Reading a minibinder's interface with BolA

The target is BolA, a bacterial DNA-binding transcriptional regulator. The site combines an exposed strand edge, nearby helices and several histidines, and the binder is a strand-rich protein of 79 residues. All structures here are computer models, and every effect on binding is predicted from them, not measured.

Target sequence: MFREQIEAKIRAAFDPIYLEVADESYRHNVPAGSESHFKVIVVSESFTGERILSRHRSLYAVLSEELAGPVHALALHAYTLKEWTSLQNAVPASPPCRGARLIA

Starting binder: NDDFSRVVFVRIVSVEQYEDGSVDADILVSYDGVNWRRINVNDYPEVPAKVDEADDQKYLVLQMENDETFVVPASDANQ

Predicted structure:
Amino acid sequence: MFREQIEAKIRAAFDPIYLEVADESYRHNVPAGSESHFKVIVVSESFTGERILSRHRSLYAVLSEELAGPVHALALHAYTLKEWTSLQNAVPASPPCRGARLIA
Amino acid sequence: NDDFSRVVFVRIVSVEQYEDGSVDADILVSYDGVNWRRINVNDYPEVPAKVDEADDQKYLVLQMENDETFVVPASDANQ
Repeated sequence: MFREQIEAKIRAAFDPIYLEVADESYRHNVPAGSESHFKVIVVSESFTGERILSRHRSLYAVLSEELAGPVHALALHAYTLKEWTSLQNAVPASPPCRGARLIA
Repeated sequence: NDDFSRVVFVRIVSVEQYEDGSVDADILVSYDGVNWRRINVNDYPEVPAKVDEADDQKYLVLQMENDETFVVPASDANQ
């Protein structure tokens, strides 16, 4: 499946400490063969010293075949271990009823 | 103020890049894949947009508020 192809390519290129590839299509009962929107979280030390845009460009260059074909969008999160650790230590999100604009 | 952190799906309606590097793009956004909203990226400065090219393919790159970046192939979409 395309998810597994995406995982394999990212592992080969970035040797990530943490990798999550999620097919967002499943959230809405999208028909079979609708693997078109993926969320990718990559934690790799290979991103050290690189600007955010450079990291993302490396990722979608690696996945150019998938993006030229069935994958219509990638939602990318690319971190170093230090950045990822800082996010894990962040204060949890505010209670869901903080304002009129909250949907949940 | 729209909450773009909930966007899951993005599709391009049109994209133009000018010689000064500025971008004019209409996109469809959705958080559920059923209800779509058409927006112009220049109306939403909180979602910076750019066009990038790799391997002879153009991409619309959207920087969302939650450190999320959407990469959407644009080569065929912006005819």

At the start, the binder's sixth strand pairs with the backbone of target Leu74 and Leu76. Its fourth and fifth strands face the helix carrying target Arg57 and Tyr60, while its first lies against target His28 and His37. Each round edits the current lead, the best design so far, and only an improvement replaces it.

1. Gain, loss or no change from Glu68→Arg? A predicted loss. In the binder's sixth strand, Glu68 rests against target Ala75 and His77 and hydrogen-bonds to the histidine. The variant cannot be placed reliably, but a longer, positive side chain is plausibly a poor substitute for that hydrogen-bond acceptor.

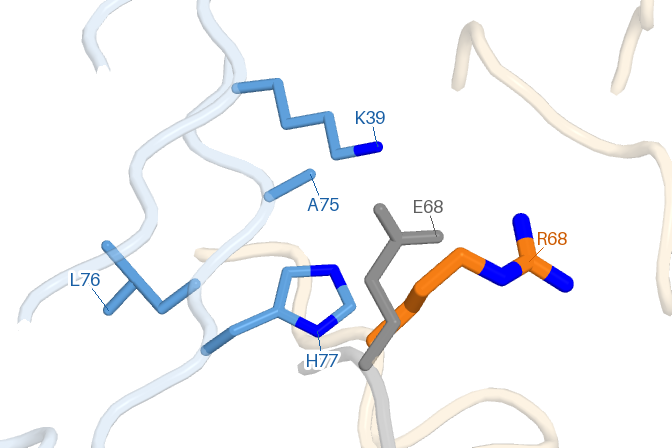
Glu68→Arg is overlaid on the earlier pose near target Lys39, Ala75 and His77, with the old side chain gray, the new one orange and target residues blue. These views use one predicted model apiece and draw its polar contacts as dashes; the discussion ignores those that don't recur across predictions.

2. What does Arg6→Gly do to the interaction? Nothing notable is predicted. Neither residue keeps a steady contact with BolA from this binder loop, so the long side chain seems dispensable.

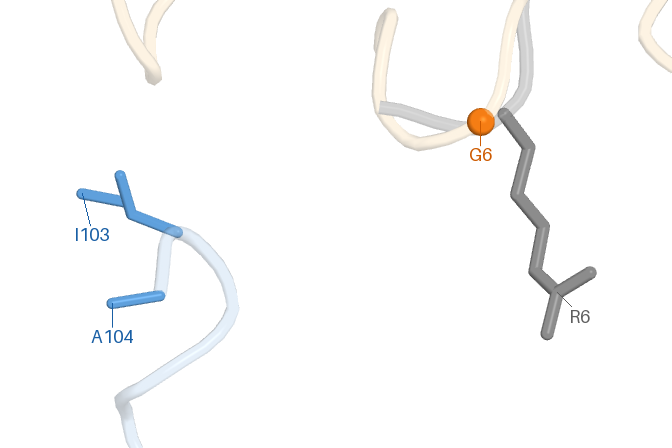
Arg6→Gly is shown with target Ile103 and Ala104.

3. Does Thr69→Tyr improve or worsen binding? Neither; the prediction looks neutral. This sixth-strand position keeps its backbone bond to target Leu76 and its packing on His56, but trades a hydrogen bond to His56 for contact with target Ile52. Elsewhere, some contacts with target Arg57 and Ser64 lapse. The ring's added reach may offset these losses.

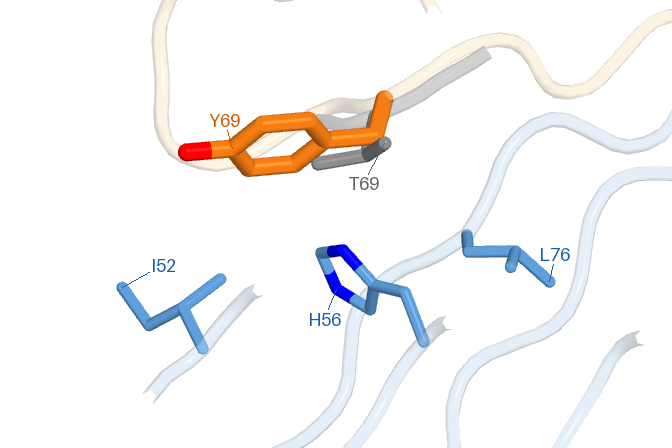
Thr69→Tyr is shown with target Ile52, His56 and Leu76.

4. What happens to affinity when Asp76→Lys is introduced? Predicted affinity rises. The aspartate in this binder loop has no lasting partner, whereas lysine hydrogen-bonds to the backbone of target Leu67 and Gly69 and lies against His72. Its positive tip probably suits the carbonyl oxygens exposed where the target helix ends. Although some contacts elsewhere drop away, Lys76 joins the current lead.

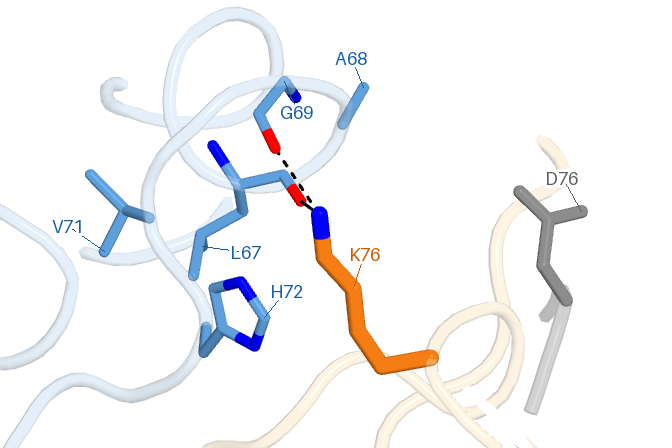
Asp76→Lys is shown near target Leu67, Gly69 and His72, with the old binder overlaid on the new pose.

5. Could Phe9→Leu weaken the interaction? Unlikely; it is predicted to stay similar. From the first strand, the ring spans target Glu24, Ser25, His28, Val30 and His37. Leucine still reaches Glu24, His28 and His37, which apparently suffices even as binder Val8 loses touch with Glu24.

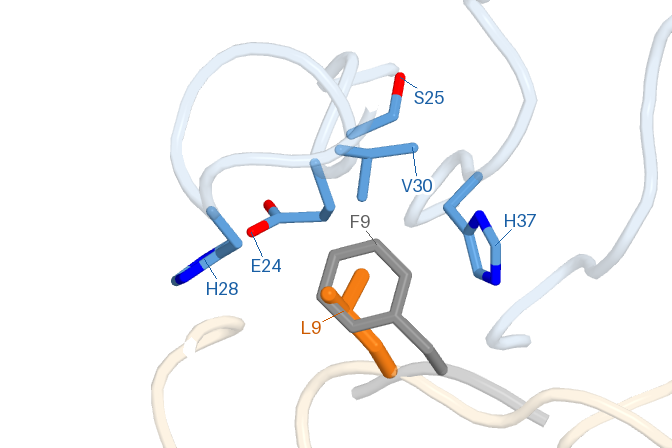
Phe9→Leu is shown with target Glu24, His28 and His37.

6. Is Asp2→Trp bad news for binding? Neither good nor bad, by the prediction. Near the binder's amino terminus, neither side chain settles against BolA, so the large ring has no evident surface to bury.

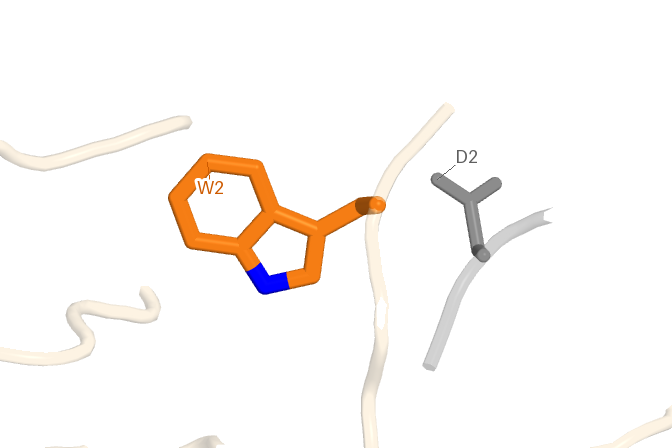
Asp2→Trp is shown with the old binder overlaid on the new pose and no target residue close enough to draw.

7. Is Asp52→Tyr a gain, a loss or no change? A large predicted loss. In the fourth strand, Asp52 forms a salt bridge with target Arg57 and a hydrogen bond with Tyr60. The variant has no dependable pose, but replacing a compact carboxylate with a bulky, neutral ring likely undoes that pairing.

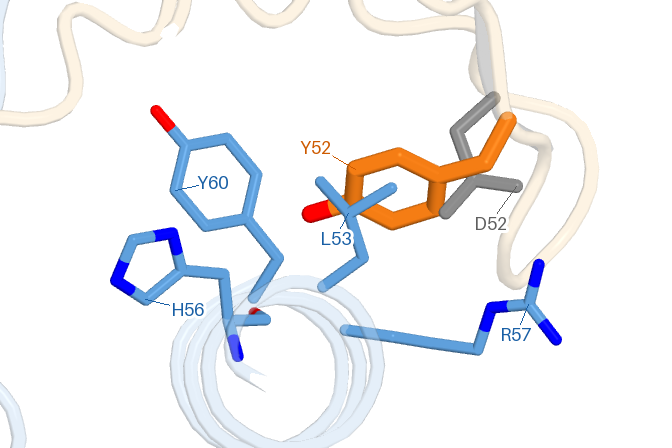
Asp52→Tyr is shown with target Arg57 and Tyr60.

8. What do Asp3→His and Phe9→Arg together do to the interaction? The modelled interaction holds. Binder loop position 3 has no regular partner before or after. Arg9 covers less of the patch than phenylalanine, but touches target Ser25 and His37 and hydrogen-bonds to the Ser25 backbone. Its long stem may partly stand in for the ring.

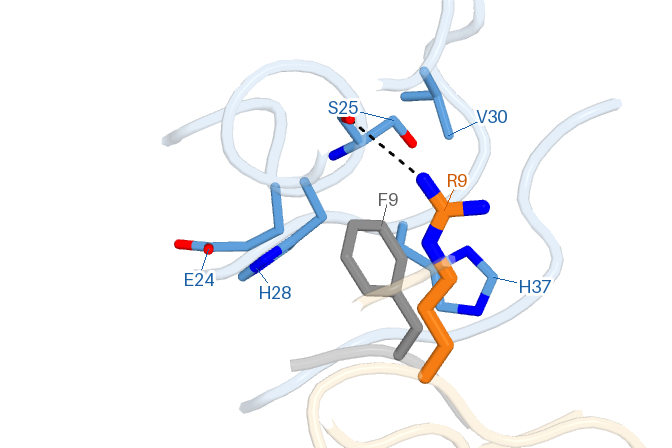
Phe9→Arg is shown with target Glu24, Ser25 and His37.

9. Can you tell whether Pro73→Tyr improves or worsens binding? It sharply worsens predicted binding. The sixth-strand proline nestles against target Leu67. Tyrosine may be too large here, or the backbone may need proline's rigidity; the variant's placement is too uncertain to say.

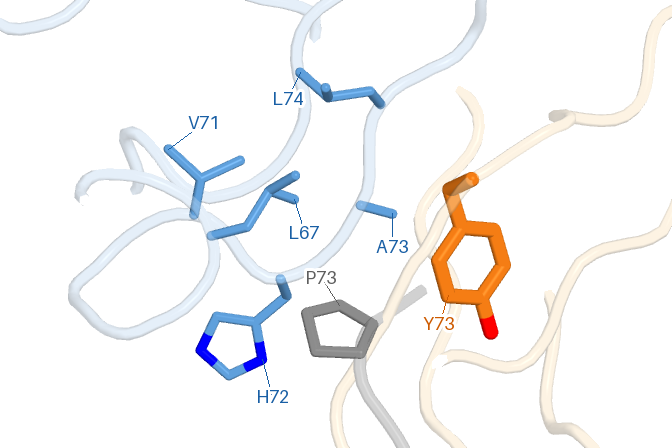
Pro73→Tyr is overlaid on the earlier pose near target Leu67, His72 and Leu74.

10. What happens to affinity with Arg11→Leu and Tyr59→Arg? Predicted affinity falls steeply. First-strand Arg11 touches target His37 and hydrogen-bonds to His72, while fifth-strand Tyr59 lies against target Tyr60 and Leu67. Leucine's side chain cannot hydrogen-bond, and arginine brings charge to a largely nonpolar patch. Either could be responsible, and the variant gives no trustworthy pose.

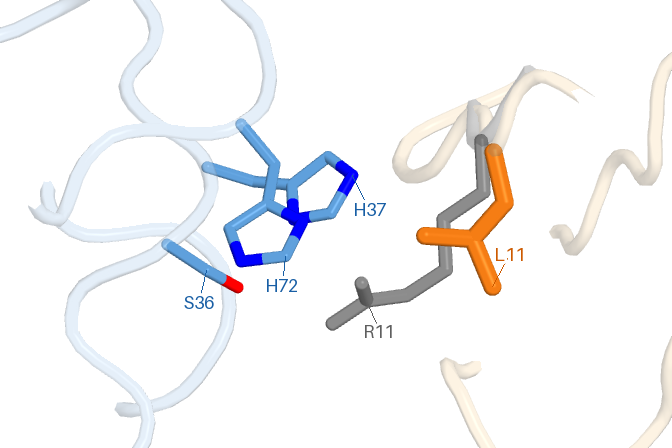
Arg11→Leu is overlaid on the earlier pose near target Ser36, His37 and His72.

11. Could Lys76→Phe weaken the interaction? Yes, that is the prediction. Phenylalanine only grazes target Leu67 and Ala68 and cannot donate lysine's hydrogen bonds, and binder Arg11 also stops packing against target His72. This suggests that the loop position needs lysine's polar tip more than bulk.

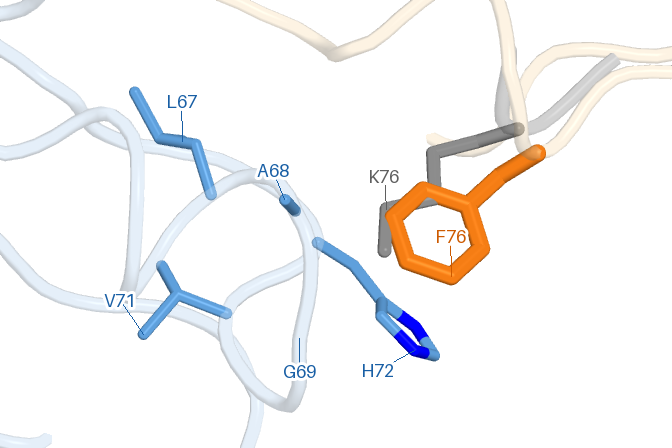
Lys76→Phe is shown with target Leu67, Ala68 and Gly69.

12. Would Phe9→Asp be bad news for binding? Yes, predicted binding weakens. Aspartate hydrogen-bonds to target His28 and His37, but binder Val8 loses its packing and binder Val10 its backbone bond to His37. Since leucine and arginine are tolerated, the trouble may be a short, negative side chain near target Glu24.

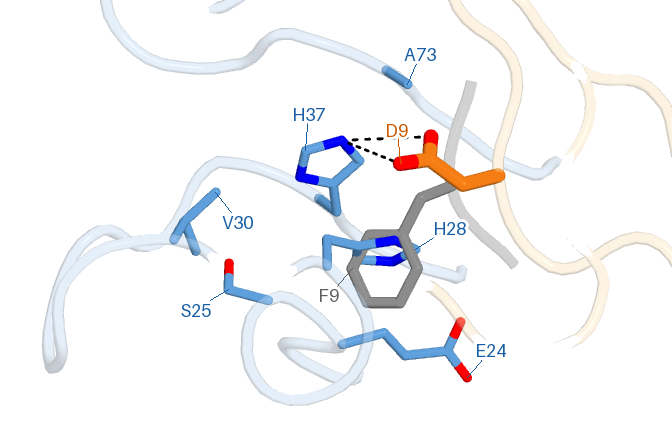
Phe9→Asp is shown with target Glu24, His28 and His37.

13. Gain, loss or no change from Arg6→Lys with Asp67→Ala? No real change is predicted. Both are binder loop positions: 6 remains without a steady partner, and 67 gives up only glancing contact with target Leu76, His77 and Tyr79. Binder Thr69 loses its hydrogen bond to target His56, again at no apparent cost.

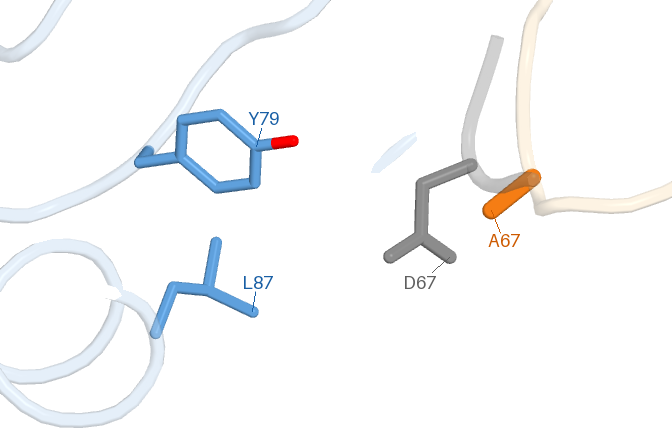
Asp67→Ala is shown with target Tyr79 and Leu87.

14. What does Asp2→Val do to the interaction? It tightens the predicted interaction, and Val2 enters the current lead. Neither residue makes a lasting contact with BolA, so the contacts do not explain this. Nor does charge removal alone, since tryptophan here is neutral in its effect.

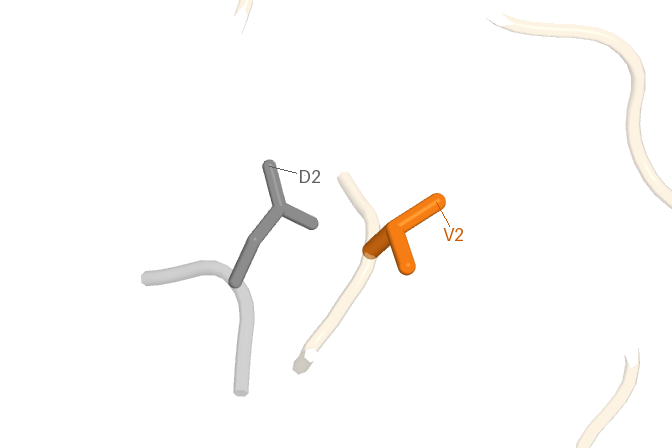
Asp2→Val is shown with the old binder overlaid on the new pose and no target residue within drawing range.

15. Does Pro73→Val improve or worsen binding? It worsens predicted binding. Valine keeps contact with target Leu67 and adds packing and a backbone bond to His72, while binder Lys76 loses its own contact with that histidine. With further contacts gained elsewhere, the interface offers no clear explanation. Both replacements tried fare worse, so proline's constrained shape may matter.

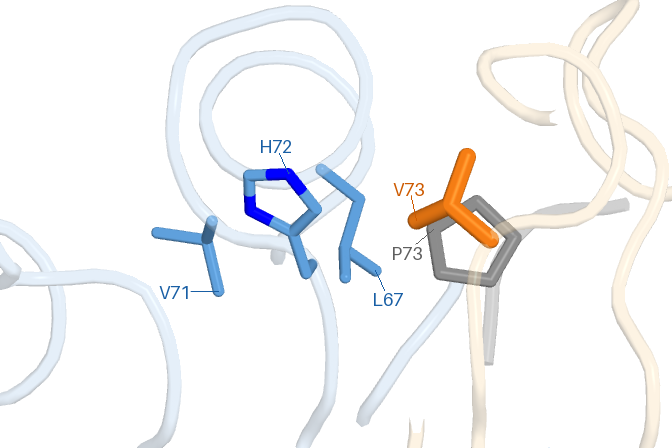
Pro73→Val is shown with target Leu67, Val71 and His72.

16. What happens to affinity when Val72→Gly is introduced? Computed affinity falls. This sixth-strand valine only brushes target His72 and Ala73, yet with glycine, binder Lys76 loses its hold on target Leu67 and His72, and binder Ala54 leaves target Tyr60. Valine favors a strand conformation, so flexible glycine may unsettle the surrounding structure.

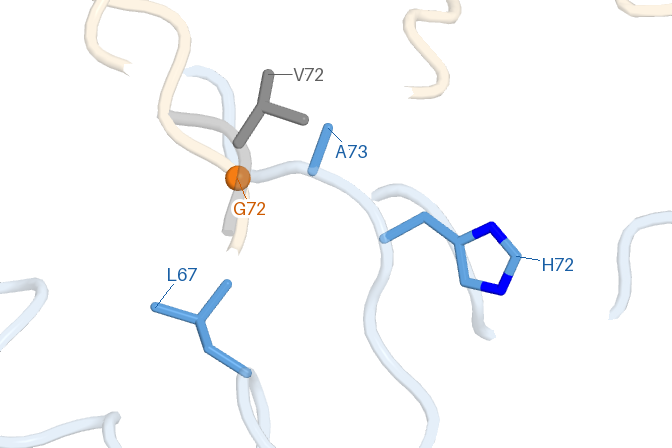
Val72→Gly is shown with target Leu67, His72 and Ala73.

17. Could Ala54→Val with Phe70→His weaken the interaction? Unlikely; the pair is predicted to strengthen it greatly, and both pass into the current lead. In the fourth strand, Val54 meets target Arg57 and Ala61, whereas alanine meets Tyr60. In the sixth, His70 keeps phenylalanine's contact with target Ala75. Binder Gln63 now reaches target Leu53, while binder Val71 leaves target Leu76. Valine may fit the helix surface better, but neither edit is tested alone.

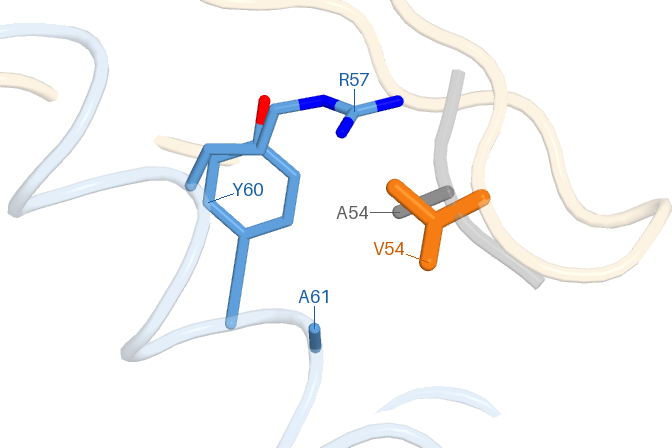
Ala54→Val is shown with target Arg57, Tyr60 and Ala61.

18. Are Tyr31→Ser and Val72→Ser together bad news for binding? Yes, predicted binding is far weaker. Binder loop position 31 loses a faint contact with target His28, while Ser72 gains a hydrogen bond to the backbone of target His72. These small shifts do not account for the drop. Either serine might undermine the binder's own structure, which would fit the glycine result at 72.

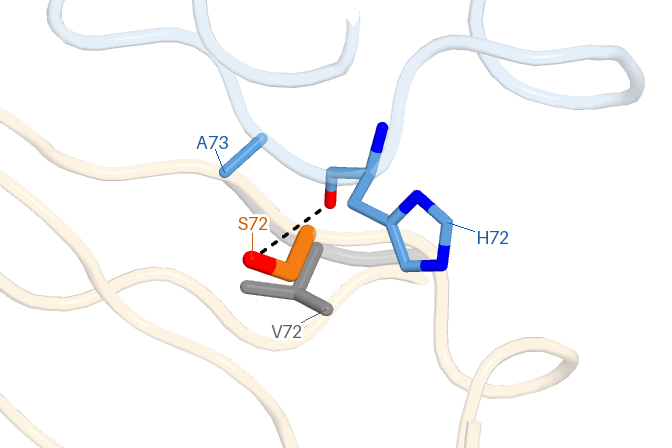
Val72→Ser is shown with target His72 and Ala73.

The best design overall comes from round 17. It carries Asp2→Val, Ala54→Val, Phe70→His and Asp76→Lys, has a confidently modelled interface, and is predicted to bind far better than the start.

Final binder: NVDFSRVVFVRIVSVEQYEDGSVDADILVSYDGVNWRRINVNDYPEVPAKVDEVDDQKYLVLQMENDETHVVPASKANQ

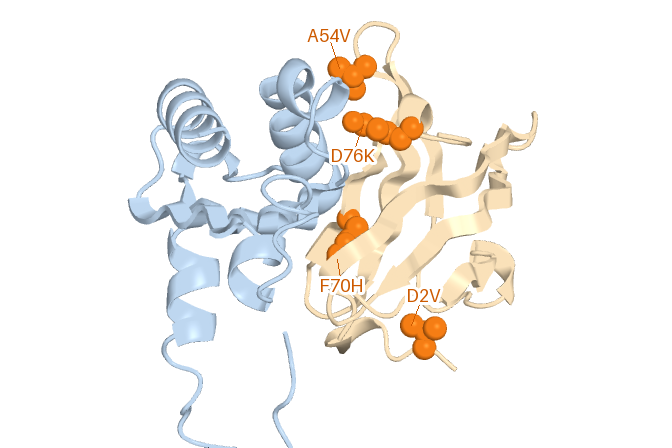
The final complex shows BolA in pale blue and the binder in pale orange, with side chains that differ from the start as orange spheres.

What does BolA want from a binder? The predictions favor a firm sixth strand, with binder positions 69 and 71 paired to the backbone of target Leu76 and Leu74, followed by valine at 72 and proline at 73. They also favor well-placed charges: binder Asp52 against target Arg57 and Tyr60, binder Glu68 against target His77, and binder Lys76 reaching the target backbone at Leu67, Gly69 and Val71.

For packing, the models favor a sizeable side chain at binder position 9, along with Val54 and His70 as a pair. Binder Arg11 and Tyr59 are likewise best kept together, and Val2 helps for reasons the contacts leave open. The predictions argue against aspartate at binder position 9, tyrosine at 52, arginine at 68, glycine at 72, tyrosine or valine at 73, phenylalanine at 76, and paired serines at 31 and 72. A new hydrogen bond alone is no assurance of better predicted binding, so check what the edit does to its neighbors.